# Fitting a minibinder to a DUF1798 domain-containing protein

The binder covers a mostly helical surface of its target, a DUF1798 domain-containing protein, where aromatic and aliphatic side chains lie among charged ones. Two helices of the 91-residue binder rest against it. Every structure and binding change here is a computational prediction, not an observation.

Target: MLSKENLDLKTYNEKLLRLNEEAESYYINQVRKEGYEPDFFGVVKPFADRVKETSENWKPLAEAFVLKTKPKHLYPIQITHTFDNLEVVAIKSFYPKTGLKKQIETFKSVAFVLNQLNQLLDEEQDTTHH

Starting binder: EEEEEDISPEELEEFYDWFFEFFRERLISEIEKKNEEAFIRYVARLREFIYLILSENGGFSDKTVNKARDRVKEFLEEIEAEEEEEEEEDD

Here is the predicted structure of the unmutated complex.
Amino acid sequence: MLSKENLDLKTYNEKLLRLNEEAESYYINQVRKEGYEPDFFGVVKPFADRVKETSENWKPLAEAFVLKTKPKHLYPIQITHTFDNLEVVAIKSFYPKTGLKKQIETFKSVAFVLNQLNQLLDEEQDTTHH
Amino acid sequence: EEEEEDISPEELEEFYDWFFEFFRERLISEIEKKNEEAFIRYVARLREFIYLILSENGGFSDKTVNKARDRVKEFLEEIEAEEEEEEEEDD
């Protein structure tokens, strides 16, 4: 069973996973194409605003969860780094001058932490049935 | 015939308003940490974001991009002055 804080955390965490995947898909499938033109007001700004709102709600809950449960392979510093990387994802994903290798590594880094946190939240929920 | 235009002066001002509001709290948090190296790196990131958005988003001139970077500097100086004023509160 999840507490209210953990249910909220799971909701924000899943939303950030989707936003990160949307940014990666857009970067690979639109931004990298010949003739692409950035659309700051139509695409970038609305996306960045969603990431900011979600990540700001997510971060204190994720920090509290990690500090409280002290999981073996997830530390508070990884929450801070993921929050920082989400800021990069929110902006740099939409610009061709963003280096491919570095940006793909950023998407993977974000996804790794968010997936790990989701797994830990699922384990907390399902502690009595397995 | 063509109704699409590069970003207008009005849109540029909307961008500035959004940008400084978007990053304000994170920037204040970095100043409050009193870690000069981390702060310099964060400022560099903000200047990179300005460059990417303005230089890629319709061919703003180098002059416009440089003016935007100057406005970031002015914003930083305003916040830093506020921090100095609080430290002198004991007088």
């Amino acid at each position: 069973m999840l507490s209210k804080e953990n249910l909220d955390l799971k909701t924000y965490n899943e939303k950030l996973l989707r936003l990160n995947e949307e940014a990666e898909s857009y970067y690979i499938n639109q931004v990298r194409k010949e003739g692409y033109e950035p659309d700051f007001f139509g695409v970038v700004k609305p996306f960045a605003d969603r990431v900011k709102e979600t990540s700001e709600n997510w971060k204190p809950l994720a920090e509290a969860f990690v500090l409280k449960t002290k999981p073996k392979h997830l530390y508070p510093i990884q929450i801070t780094h993921t929050f920082d990387n989400l800021e990069v994802v929110a902006i740099k994903s939409f610009y061709p001058k963003t280096g491919l290798k570095k940006q793909i590594e950023t998407f993977k880094s974000v996804a790794f932490v968010l997936n790990q946190l989701n797994q830990l939240l699922d384990e907390e929920q399902d502690t009595t049935h397995h | 015939e063509e109704e699409e235009e590069d970003i207008s002066p009005e849109e540029l001002e909307e961008f500035y308003d959004w940008f400084f509001e978007f990053f304000r709290e994170r920037l204040i948090s970095e100043i409050e940490k009193k870690n000069e190296e981390a702060f310099i790196r964060y400022v560099a990131r903000l200047r990179e974001f300005i460059y990417l958005i303005l230089s890629e988003n319709g061919g703003f001139s180098d002059k416009t991009v440089n003016k935007a970077r100057d406005r970031v500097k002015e914003f930083l100086e305003e916040i830093e002055a506020e921090e100095e004023e609080e430290e002198e509160e004991d007088d």

Each round makes replacements in the binder and compares the result with the working design, the best so far.

## The aromatic patch and its rim

Round 1 makes E11M, S55E and E56M, and the variant is predicted to bind worse than the start. M11 still touches target F41, and E55 forms a salt bridge with target K97. M56 trades that lysine for target P38 and F94, while binder Y51 loses its hydrogen bond to it. The start remains the working design.

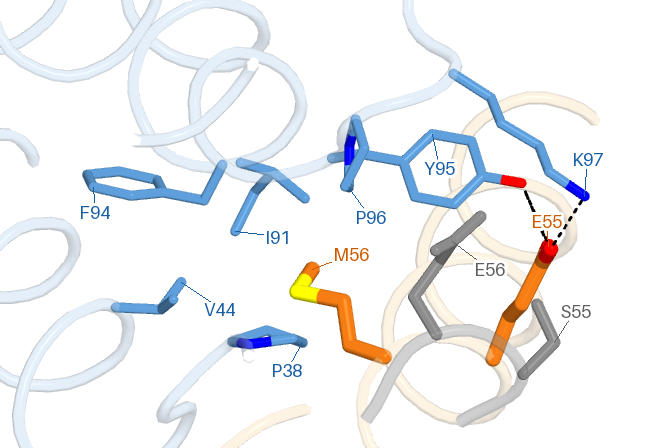
E56M and S55E near target F94, Y95 and K97, with old side chains gray, new ones orange and target residues blue. Throughout, dashed lines are the polar contacts of just the one model drawn; the description keeps to bonds found in a majority of the models.

In round 2, the modeled complex suggests that I7F and N57H tighten binding. Both original residues only graze the target. F7, in a loop, now lies against target F40 and F41, while H57 meets target P38, F40 and Y95 and hydrogen-bonds to the tyrosine. Flat rings plausibly cover this aromatic patch better, though neither earns the credit alone. Both are carried forward.

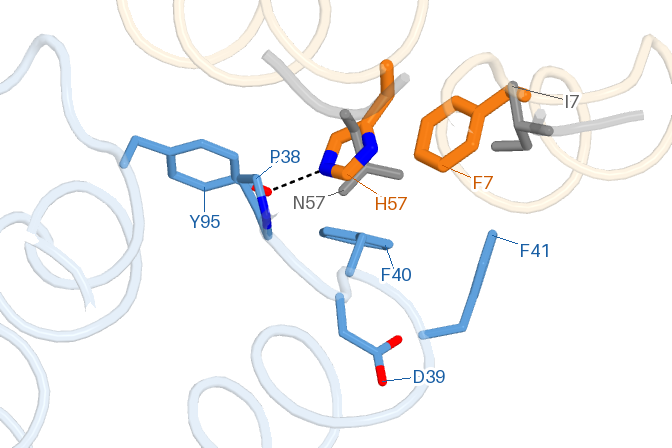
N57H and I7F beside target P38, F40, F41 and Y95.

Under round 3's F7H, W18F and F22V, predicted affinity falls sharply. H7 no longer reaches target F40. F18 lacks the indole NH that bonded to target D49, and V22 loses target A48. Reduced nonpolar coverage is a likely cost.

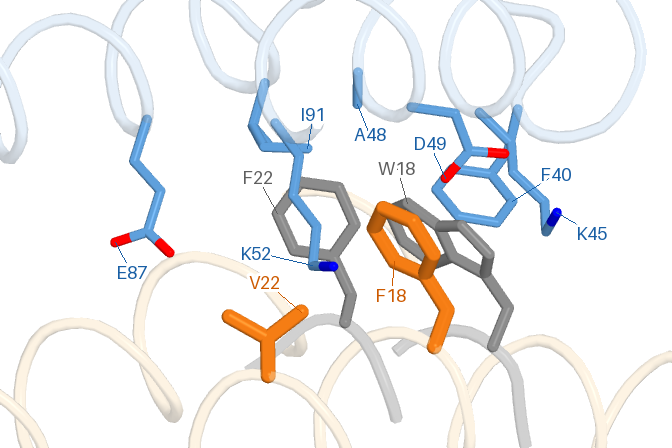
W18F and F22V near target F40, A48, D49 and K52.

Round 4, with E5N and S55E, is predicted to bind about as well as the working design. N5 removes a negative charge near target E37 and hydrogen-bonds to the target P38 backbone, while E55 pairs with target K97. Water competes for exposed polar groups, which may explain the lack of gain. Neither is kept.

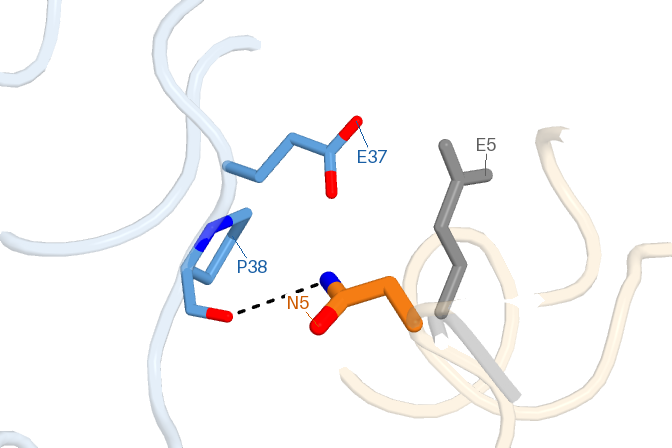
E5N beside target E37 and P38.

Modeling suggests that round 5's F7I, E14Y and E56D greatly loosen binding. Y14 adds contact with target K45, but I7 only brushes target F41, and the shorter D56 falls away from target Y95 and P96. Both ends of the aromatic patch seem to need side chains with reach.

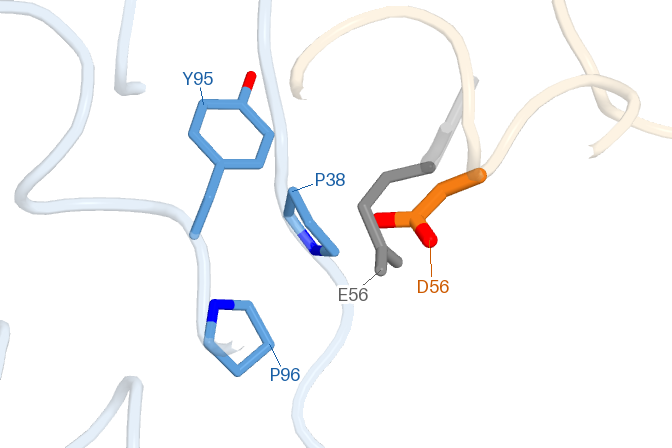
E56D near target P38, Y95 and P96.

## The acidic patch and outlying positions

Under E14Q, F22A and R26K in round 6, computed affinity drops steeply. The variant has no reliable pose, so its contacts cannot be read. In the working design, F22 rests on target A48 and K52, a surface alanine is probably too small to cover.

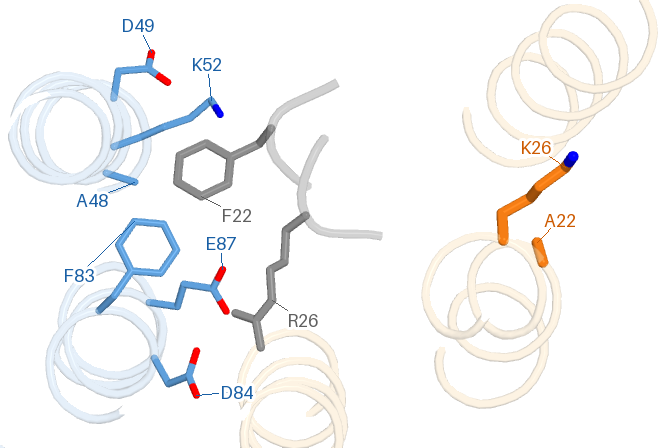
F22A and R26K, laid onto the earlier design's pose, near target A48, K52, D84 and E87.

Round 7 brings E3G, E11Q and Y42R, and is predicted to bind better. Position 3 has no stable contact before or after, and Q11 keeps touching target F41. Where Y42 hydrogen-bonded to target E87, R42 forms salt bridges with both D84 and E87. A positive charge suits these acids and is the likeliest contributor. Binder R26 also shifts from target D84 toward target E56. All three replacements join the working design.

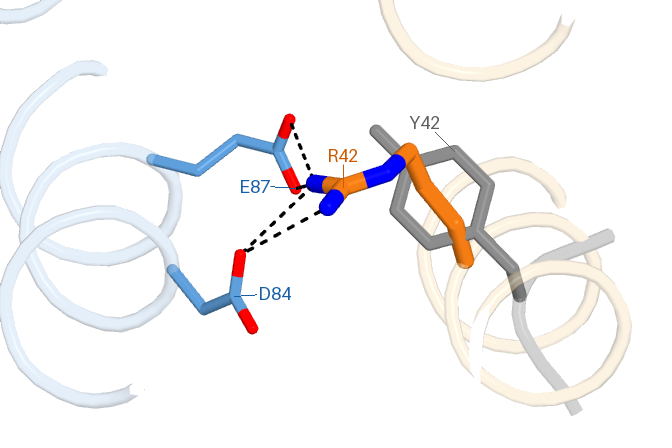
Y42R facing target D84 and E87.

The model suggests that R26N and R42Y, in round 8, loosen binding. N26 gives up salt bridges with target E56 and E87, retaining a hydrogen bond to the latter, and Y42 scarcely reaches target E87. Removing both positive charges probably leaves the acidic patch poorly matched.

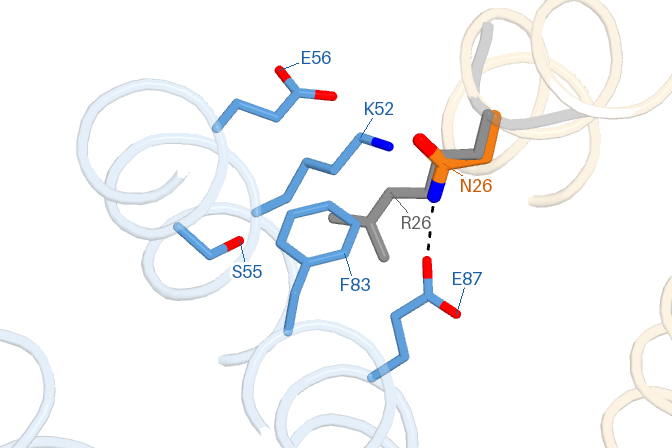
R26N near target E56, F83 and E87.

With S55E and F60L in round 9, predicted affinity holds roughly steady. Position 55 exchanges a hydrogen bond to target K97 for a salt bridge, apparently an even trade, and position 60 stays off the interface. The working design stands.

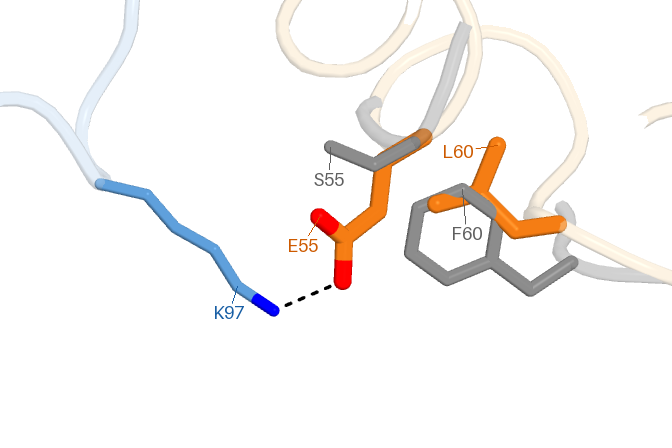
S55E and F60L, with target K97.

Round 10's E5N, D6E and I31L are expected to bind about equally well, and are not adopted. N5 gains a hydrogen bond to the target P38 backbone, E6 loses a faint contact with that proline, and position 31 has no lasting contact either way.

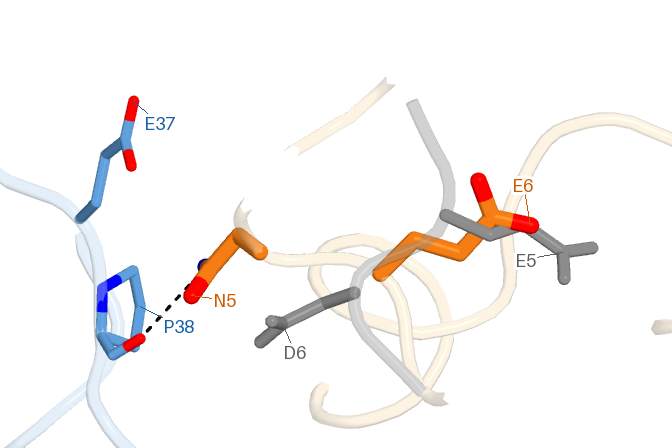
E5N and D6E near target E37 and P38, with the old binder laid onto the new pose.

In round 11, the modeled complex suggests that E4P, R26P and K33A leave binding essentially unchanged, so they are set aside. P4 stays clear of the target, and A33 removes a positive charge near target K59. P26 still touches target F83 but loses the arginine's salt bridges. Those bridges therefore look dispensable, unless relieving the repulsion offsets their loss. This points toward R42Y as the costlier change in round 8.

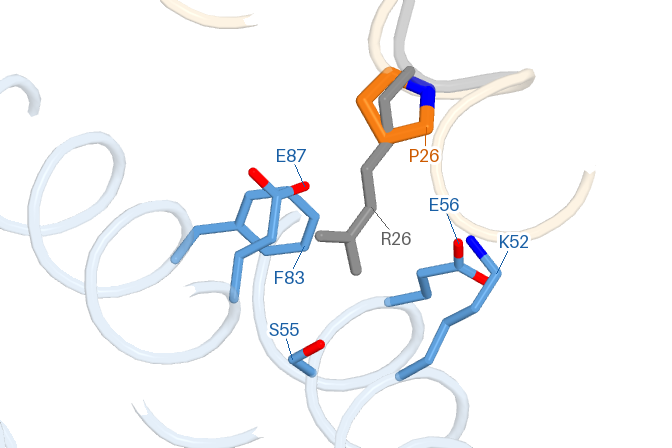
R26P near target E56, F83 and E87.

## Across the two binder helices

Under round 12's F15Y, F23Y and L52E, predicted affinity goes down. Y15 still meets target F40, and Y23 adds a hydrogen bond to target E87. E52 pairs with target K92 but abandons leucine's packing against K92 and Y95. The new polar contacts may not repay the loss of nonpolar surface.

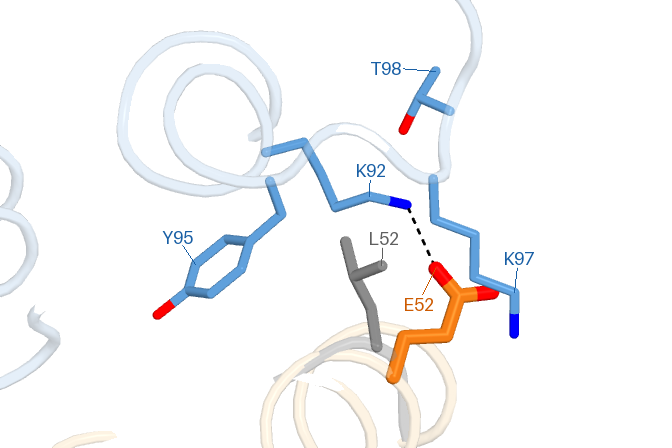
L52E near target K92 and Y95.

Round 13, with W18Y and R42Q, is predicted to bind far worse. Y18 preserves the hydrogen bond to target D49 but loses target A48, while neutral Q42 disengages from target D84 and E87. Either could be responsible, but keeping that hydrogen bond is not enough to rescue the variant.

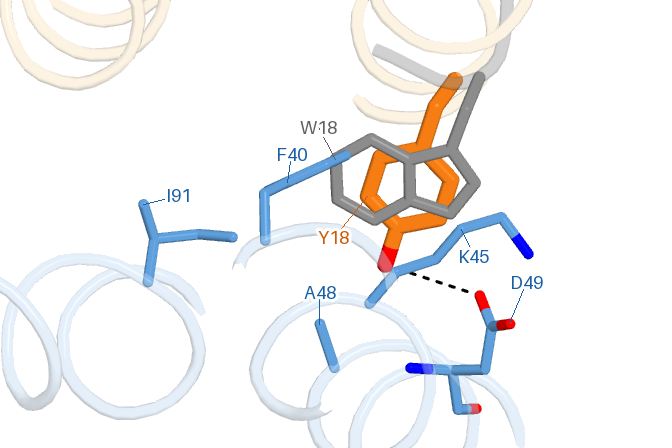
W18Y near target F40, K45, A48 and D49.

Round 14 retries E5N and S55E on the current working design, and modeling suggests no real change in binding. Position 5 has no persistent contact before or after. E55 again replaces serine's hydrogen bond to target K97 with a salt bridge, and neither replacement is kept.

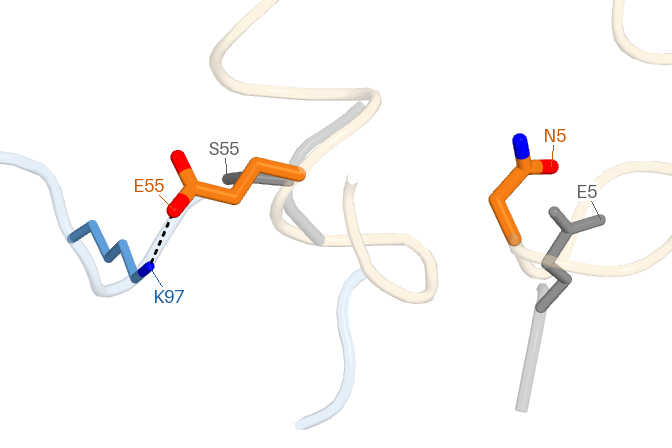
S55E and E5N, with target K97.

Under F15Y and E56Q in round 15, computed affinity declines. Y15 remains against target F40, while Q56 keeps target Y95 but leaves P38 and bonds to the K97 backbone. The contacts do not clearly explain the decline, although F15Y also appeared in round 12, and its hydroxyl may be unwelcome beside a nonpolar ring.

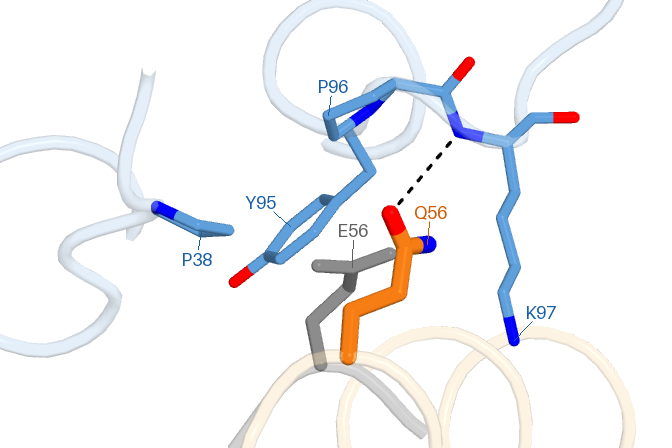
E56Q near target P38, Y95 and K97.

Round 16 combines R26N, R45N and H57W, and is predicted to bind much worse. N26 retains only target F83. N45 loses arginine's whole hold on target D84, E87 and V88. The bulkier W57 reaches target V44 and F94 but gives up Y95 and its hydrogen bond. Given round 11, positions 45 and 57 are the stronger suspects.

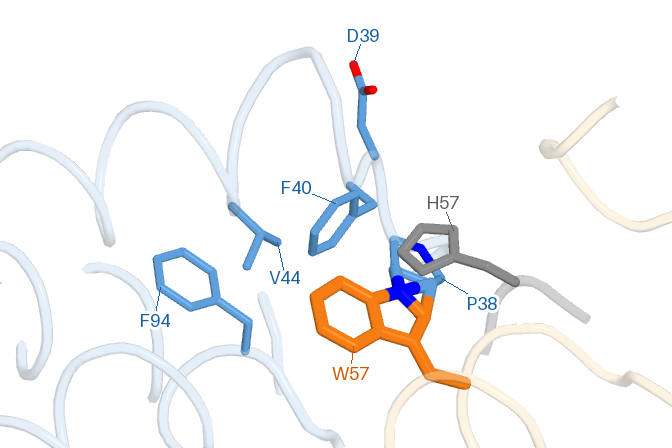
H57W near target P38, F40, V44 and F94, with the old binder laid onto the new pose.

## The interface as a whole

The best design is that of round 7, carrying E3G, I7F, E11Q, Y42R and N57H. It is predicted to bind better than the start, with a confidently modeled interface.

Final binder: EEGEEDFSPEQLEEFYDWFFEFFRERLISEIEKKNEEAFIRRVARLREFIYLILSEHGGFSDKTVNKARDRVKEFLEEIEAEEEEEEEEDD

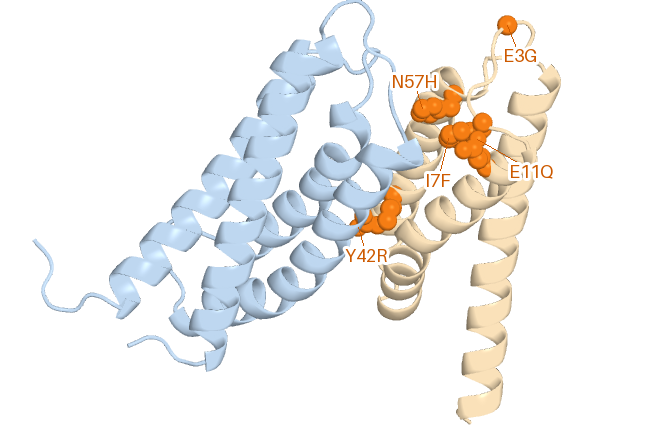
The final complex, with the target pale blue, the binder pale orange and side chains that differ from the start as orange spheres.

Because replacements came in groups, individual preferences remain inferences. The predictions favor nonpolar coverage of target F40, F41, A48, I91 and Y95, supplied by binder F7, F15, W18, F22, F49, L52 and I53. They also favor binder H57, a compact ring that can hydrogen-bond to target Y95, with glutamate beside it at 56. Facing target D84 and E87, they favor long, positive side chains at binder 42 and 45, while binder 26 appears more forgiving.

They argue against shrinking the binder's aromatics at 7, 18 and 22, adding polarity at 15 or 52, or removing the charge at 42 or 45. Extra polar contacts at the rim, from binder 5 or 55, bring no predicted gain.